Scientist: The target is a bacterial DUF427 domain-containing protein: MKINYDDHVLADSDRTVIVENNHYFPREDVDMEHLVKSDTQYTCPWKGAATYYSVKYGDKIMKDAAWSYEEPKEKAKHIAGHLAFDRKLI

The starting nanobody, numbered sequentially along its chain: QVQLVESGGGLVQPGRSLRLSCAASGYTFRNSLNAWYRQAPGKQRELVASISIGGRTEYADSVKGRFTISRDNGKNTVYLQMNSLKPEDTAVYYCNVRSRDYWGQGTQVTVSS

Backbone model:
């Protein structure tokens, strides 16, 4: 599974976990240097608080196009720290 | 804070109609992929209907022809019109924004004699 933004590889992994039809990438397989933490606040009723990131390459920004559950609830502990992406990036 | 709130659920007799609404705060639906999911007791959550950014709709086979998803960007609201309701439609219905993993708390729909 590979995620691109223009001609940049943002993530590439063969170890993604699928939860609710989203691929969750191990953090080590993601270009975290081009993800900027967002002030967007959202809490999933069963996965817990989500951290949102904007994808930024130079002047190009895609706001809130990635998210992670850093301290998820019990049912989502297997994706703790993993990154998922807006389907527009696929 | 982003919140999605579903409303319009209730207890109805078979053959009746309900209209579910999903309102967002802290997020604008105008350019989003919206969906309704449902979960019956003891079953997995299933996709019921979706509406693309461009307005194309998809439906589960079990609801096709009876349910209609729509989005009113002026009211920042997504709807599910449910006609000809059957007992097997009994579930908690969840509003979802798939491109951001936003979910509401759900609204109960019960179809029973």
């Amino acid at each position: 599974m590979k995620i691109n933004y223009d001609d940049h590889v943002l993530a590439d992994s063969d170890r993604t976990v699928i939860v609710e039809n989203n691929h969750y990438f191990p953090r080590e397989d993601v270009d975290m240097e081009h993800l900027v933490k967002s002030d967007t606040q959202y809490t999933c009723p069963w996965k817990g608080a989500a951290t949102y990131y904007s994808v930024k390459y130079g002047d190009k920004i895609m706001k809130d196009a990635a998210w992670s559950y850093e301290e998820p609830k019990e049912k989502a502990k297997h994706i703790a720290g993993h990154l998922a992406f807006d389907r527009k990036l696929i | 804070q982003v919140q999605l709130v579903e409303s319009g659920g209730g207890l109805v007799q078979p053959g009746r109609s309900l209209r579910l609404s999903c309102a967002a705060s802290g997020y604008t639906f105008r350019n989003s992929l919206n969906a309704w999911y449902r979960q019956a007791p003891g079953k997995q959550r299933e996709l019921v209907a979706s509406i693309s950014i461009g307005g194309r709709t998809e439906y589960a086979d079990s609801v096709k022809g009876r349910f209609t998803i729509s989005r009113d960007n002026g009211k920042n609201t997504v709807y599910l019109q449910m006609n000809s309701l059957k007992p097997e439609d009994t579930a908690v219905y969840y509003c979802n924004v798939r491109s951001r993993d936003y979910w509401g708390q759900g609204t109960q729909v019960t179809v029973s004699s």

Colleague: All structures and binding effects here are computed predictions, so experiments might show something different.

Scientist: The first step swaps R98→Y, S99→H, R100→N and Y102→L in the binder's CDR3 loop. R98 sits near the target's like-charged R87, and S99 grazes its W67 and D86. R100 salt-bridges target D86 and hydrogen-bonds the K63 and D64 backbone, while Y102 rests on target Y42 and Y52. Does the variant outperform the start?

Colleague: No, it is predicted to underperform. H99 gains hydrogen bonds to target D86 and R87, but N100 loses the salt bridge and those backbone bonds, and L102 leaves target Y52. The losses probably outweigh the gains.

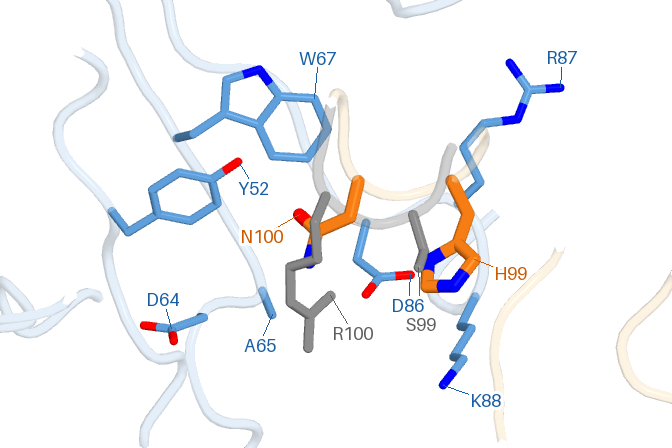
R100→N and S99→H near target D64, D86 and R87, with old side chains gray, new ones orange and target residues blue. Only one of the repeated predictions is pictured each time, with dashes for its possible hydrogen bonds; the discussion ignores those that don't recur across predictions.

Scientist: Back at the start, binder N31 and L33 make no lasting contact. D101 salt-bridges target K47, hydrogen-bonds its Y24 and Y69, and lies against its W67. What happens with N31→G, L33→Y, R100→L and D101→G?

Colleague: Predicted affinity falls sharply, and no reliable pose emerges. Removing both of CDR3's salt bridges is a plausible cause.

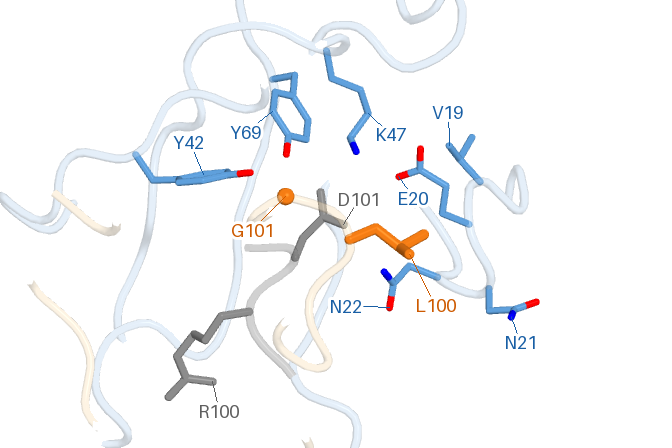
D101→G and R100→L overlaid on the earlier pose, near target K47 and Y69.

Scientist: D101→H and Y102→T replace the partners of target K47 and Y42. Is binding preserved, improved or reduced?

Colleague: Greatly reduced in the prediction, with the binder's placement uncertain. Histidine lacks the negative charge, and threonine probably cannot cover two target tyrosines.

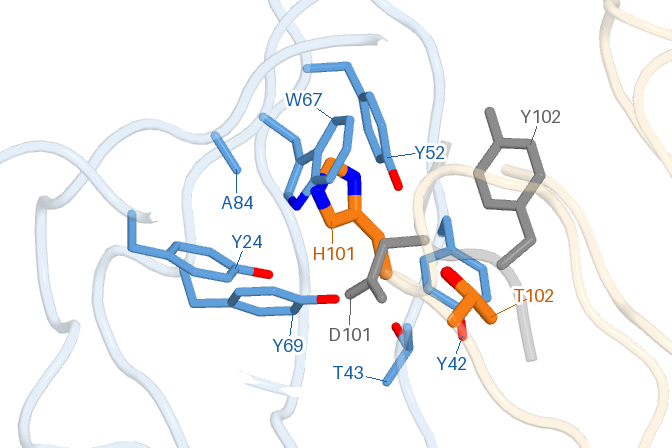
D101→H and Y102→T overlaid on the earlier pose, near target Y42, Y52 and Y69.

Scientist: Say we introduce N31→Q, S99→L, R100→H and Y102→K, where the main existing contacts are with target D86, Y42 and Y52. Gain, loss or no real change?

Colleague: A large predicted loss, without a dependable structure. Histidine may be too short and weakly charged for target D86, and lysine offers no ring.

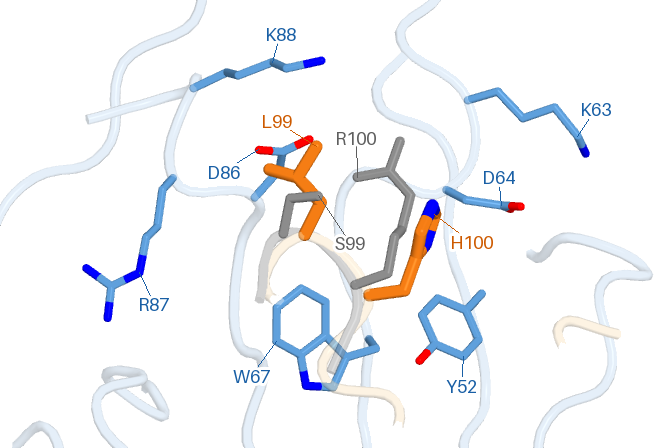
R100→H and S99→L overlaid on the earlier pose, near target D64, D86 and R87.

Scientist: I only have budget for improvements. Do N31→L, S99→A, D101→E and Y102→F qualify? The last two alter the partners of target K47 and Y42.

Colleague: They don't; computed binding drops steeply and the pose is unresolved. Glutamate keeps the charge but may be too long, though four swaps obscure the cause.

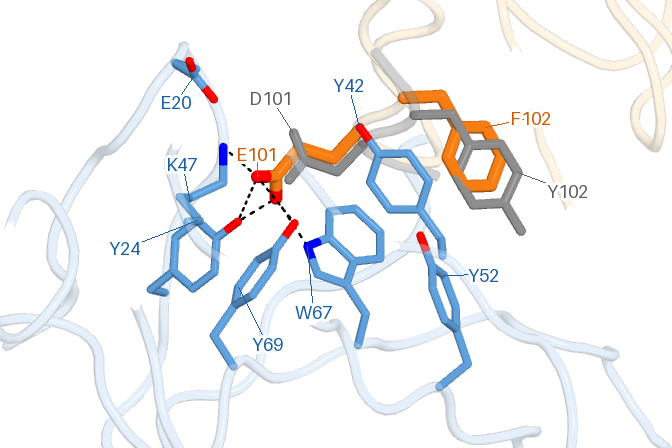
D101→E and Y102→F near target Y42, K47 and Y69.

Scientist: Evaluate R98→K and Y102→H, where the old residues face target R87 and the Y42 and Y52 pair, respectively.

Colleague: Modelled affinity decreases greatly, with no clear placement. Lysine retains the positive charge, and the smaller, more polar histidine may suit the tyrosines poorly.

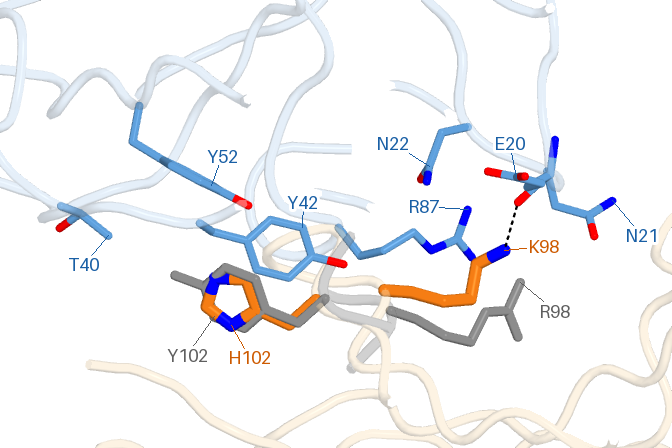
Y102→H and R98→K near target Y42, Y52 and R87.

Scientist: Binder S99 brushes target D86, and R100 pairs with it. Would S99→D with R100→T beat the start?

Colleague: No, it is expected to do far worse, and its pose is uncertain. Adding an acid while removing a positive charge could repel target D86.

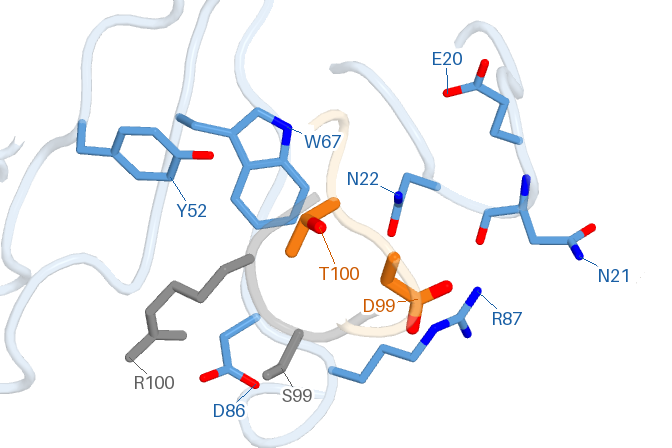
R100→T and S99→D overlaid on the earlier pose, near target W67 and D86.

Scientist: What happens with S99→T and D101→V, at the light contact with target D86 and the bridge to its K47?

Colleague: Predicted affinity falls a long way. The new contacts are unclear, but valine's side chain can supply neither aspartate's charge nor its hydrogen bonds.

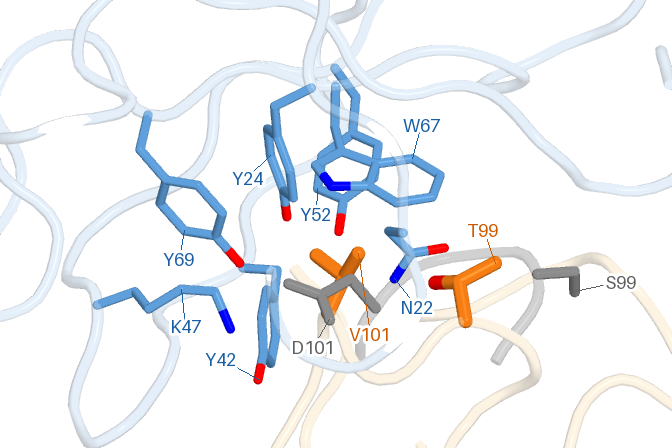
D101→V and S99→T overlaid on the earlier pose, near target Y24, K47 and Y69.

Scientist: Is binding preserved after R100→N and D101→G, which replace the partners of target D86 and K47?

Colleague: It is predicted to be much reduced, with no settled pose. This suggests that at least one of these residues anchors the loop.

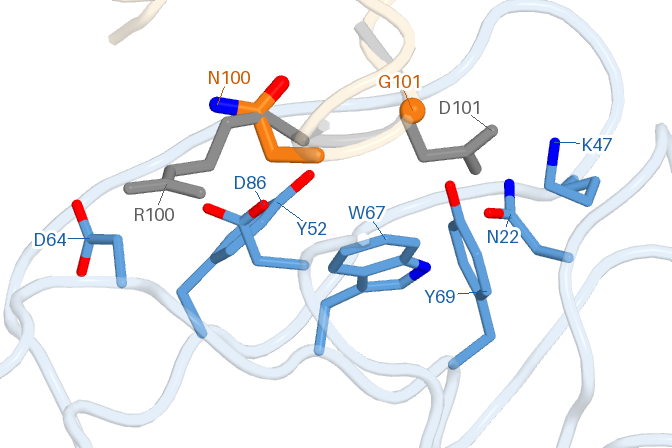
D101→G and R100→N overlaid on the earlier pose, near target K47 and D86.

Scientist: Say we make I53→E and R100→K. I53, in CDR2, grazes target K88, and R100 holds target K63, D64 and D86. Gain or loss?

Colleague: A predicted gain, making this the best design so far. K100 keeps the salt bridge and hydrogen bonds. E53 still only skims target K88, so charge attraction may help, but the contacts don't establish why.

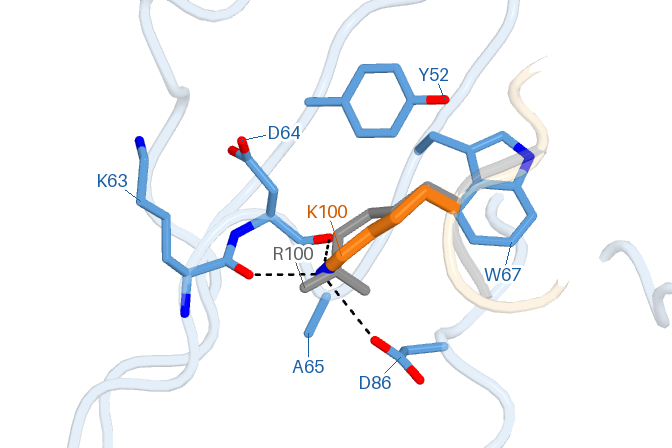
R100→K near target K63, D64 and D86.

Scientist: On that design, do R98→S, S99→L and Y102→F merit the budget? R98 neighbours target R87, S99 hardly reaches it, and Y102 covers target Y42 and Y52.

Colleague: They do; predicted binding rises, and all three carry forward. S98 hydrogen-bonds target R87, L99 nestles against its D86, R87 and K88, and F102 keeps both tyrosine contacts. Binder Y27 also gains contacts. Less repulsion and fuller packing may both contribute.

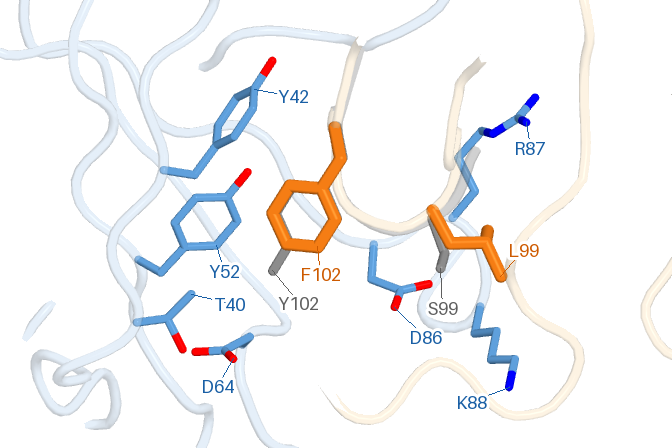
Y102→F and S99→L near target Y42, Y52 and R87.

Scientist: Evaluate Y27→W, D101→Y and F102→M. Y27, in CDR1, touches target T40 and hydrogen-bonds its D64; the others hold target K47 and the tyrosine pair.

Colleague: Computed affinity decreases sharply. W27 makes only glancing contact, while M102 still meets both tyrosines. Y101 reaches target E20 and N22 but loses the salt bridge, and binder R45 and Y94 leave target W46. The bulkier ring may disturb the wider fit.

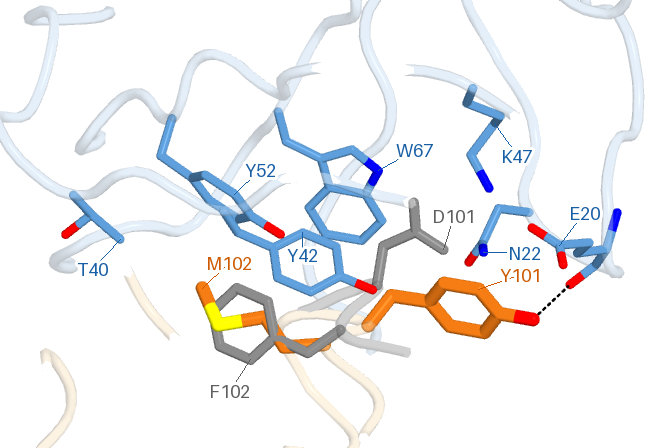
D101→Y and F102→M near target E20, Y42 and K47.

Scientist: Do F29→L, N31→D, S52→A and K100→R outperform the best design so far? Only K100 has steady contacts, including target D64 and D86.

Colleague: Yes, in the prediction, so this becomes the best design so far. R100 makes the same contacts as lysine, S98 gains a backbone hydrogen bond to target R87, and Y27 leaves target T40 and D64. The other three swaps make no lasting contact, so the gain has no clear explanation.

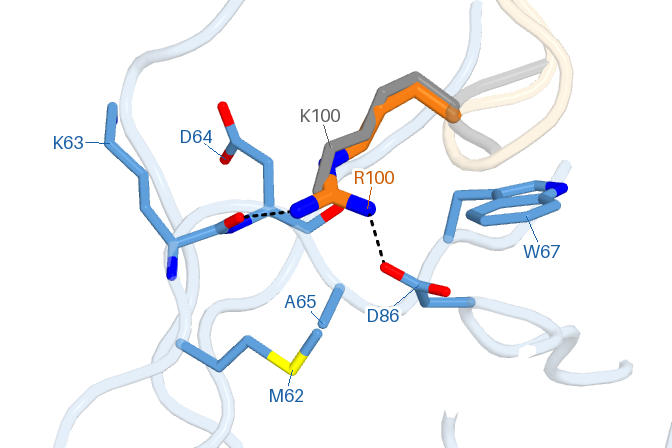
K100→R near target K63, D64 and D86.

Scientist: What happens when S98→K, R100→K and D101→V replace the partners of target R87, D86 and K47?

Colleague: Expected affinity falls heavily, with no trustworthy pose. Lysine is tolerated at 100 in earlier steps, so the missing aspartate or the positive charge at 98 is more suspect.

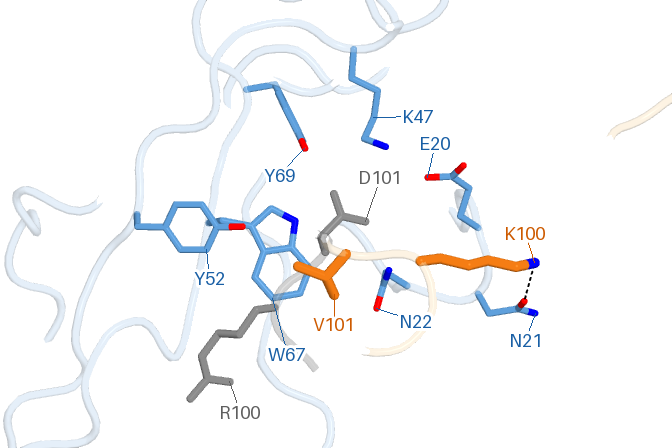
D101→V and R100→K near target K47, Y52 and Y69.

Scientist: Binder L99 lies along target D86 through K88, and F102 on its Y42 and Y52. How does binding fare after L99→W and F102→M?

Colleague: It is strongly reduced in the model, and the placement is unclear. Tryptophan may be too bulky, or methionine too flexible. Keeping R100 and D101 is evidently not enough.

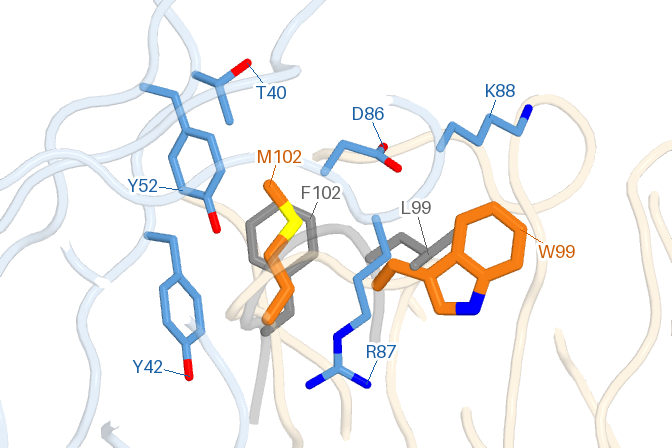
L99→W and F102→M near target Y42, Y52 and R87.

Scientist: Suppose S98→T, D101→T and F102→L replace the residues touching target R87, K47 and Y42. Gain, loss or neither?

Colleague: A large computed loss, without a reliable complex. Giving up both the acid and the aromatic ring is the likely reason.

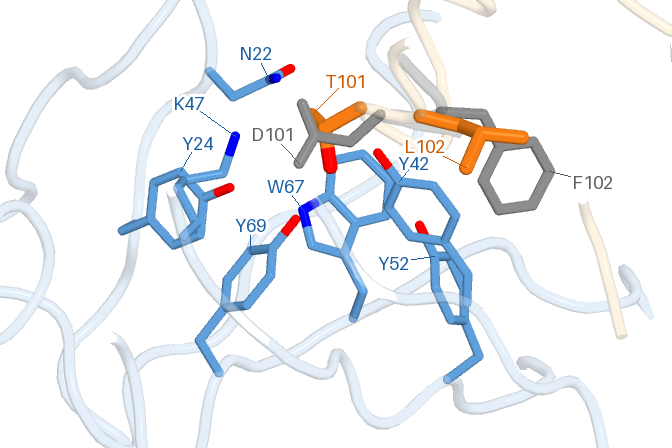
D101→T and F102→L overlaid on the earlier pose, near target Y42, K47 and Y52.

Scientist: Are L99→R, D101→A and F102→M worth funding? The old side chains also meet target R87, K47 and Y42.

Colleague: No; predicted binding drops steeply, leaving the pose undetermined. Alanine cannot form the salt bridge, and arginine may be repelled by target R87 and K88.

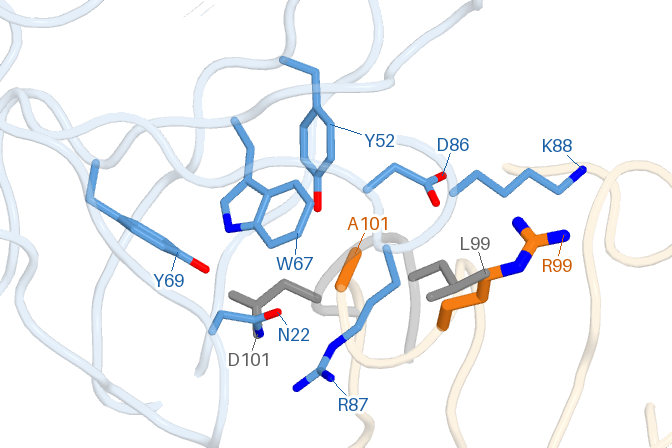
D101→A and L99→R near target W67, R87 and K88.

Scientist: Evaluate L99→E, R100→Y, D101→Q and F102→Y, across the stretch contacting target R87, D86, K47 and Y42.

Colleague: Modelled affinity decreases greatly, and the binder sits differently. E99 takes over the bridge to target K47, Y100 moves onto its T40 and Y42, and Y102 only brushes its R87. The site around target K47 seems to attract an acid even when the loop must shift.

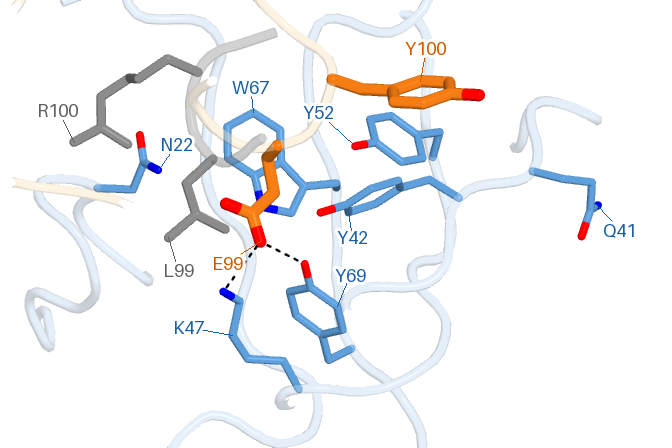
L99→E and R100→Y near target Y42 and K47, with the old binder overlaid on the new pose.

Scientist: Do D31→N, S98→R, L99→S and F102→Y beat the best design so far? D31 has no steady partner, S98 and L99 meet target R87, and F102 covers the tyrosine pair.

Colleague: No, predicted performance is on par, so they aren't kept. S99 loses packing and R98 again faces a like charge, but R98 also hydrogen-bonds the backbone of target N21, which may compensate. The earlier gain at 98, 99 and 102 may therefore depend on the surrounding sequence.

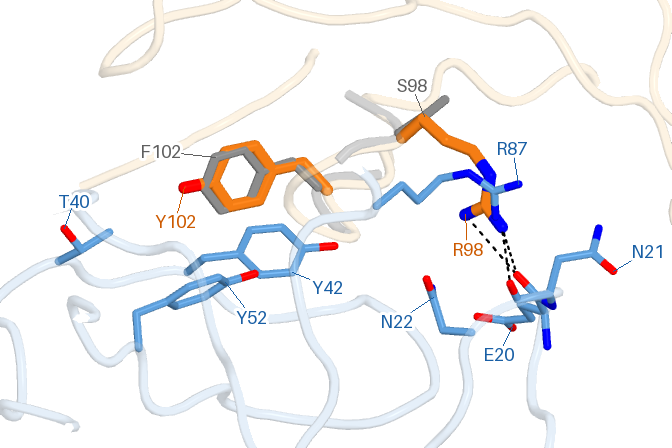
S98→R and F102→Y near target N21, Y42 and R87.

Scientist: Which design is best overall?

Colleague: The one carrying F29→L, N31→D, S52→A, I53→E, R98→S, S99→L and Y102→F, predicted to bind far better than the start, with a confidently modelled interface: QVQLVESGGGLVQPGRSLRLSCAASGYTLRDSLNAWYRQAPGKQRELVASIAEGGRTEYADSVKGRFTISRDNGKNTVYLQMNSLKPEDTAVYYCNVSLRDFWGQGTQVTVSS

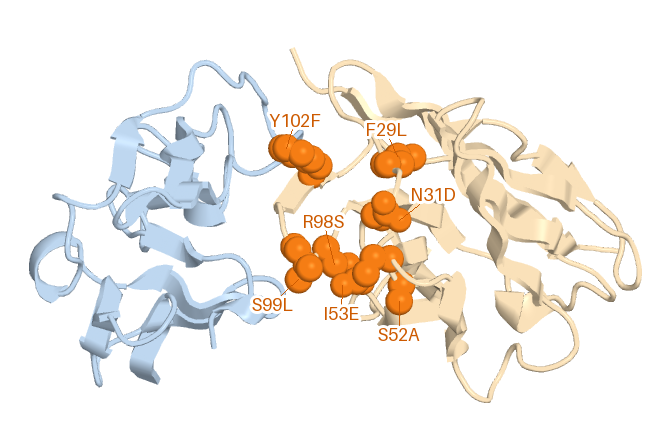
The final complex, with the target pale blue, the binder pale orange and side chains that differ from the start as orange spheres.

Scientist: What does this target want from a binder?

Colleague: The predictions favor a CDR3 with two charged anchors, though no swap is tested alone. One is aspartate at 101, meeting target K47, W67 and Y69; every variant replacing it fares far worse, even with glutamate. The other is arginine or lysine at 100, reaching target D86 and the K63 and D64 backbone. Beside them, phenylalanine or tyrosine at 102 covers target Y42 and Y52.

The unchanged framework also carries the interface: V2 meets target Q41 and Y42, R45 pairs with target E20, and R45, Y94 and W103 gather around target W46. Serine at 98 and leucine at 99 suit the patch around target R87 but appear replaceable, and E53 salt-bridges target K88 in the final model. The predictions argue against replacing D101, removing the long positive side chain at 100, or giving up the six-membered aromatic ring at 102.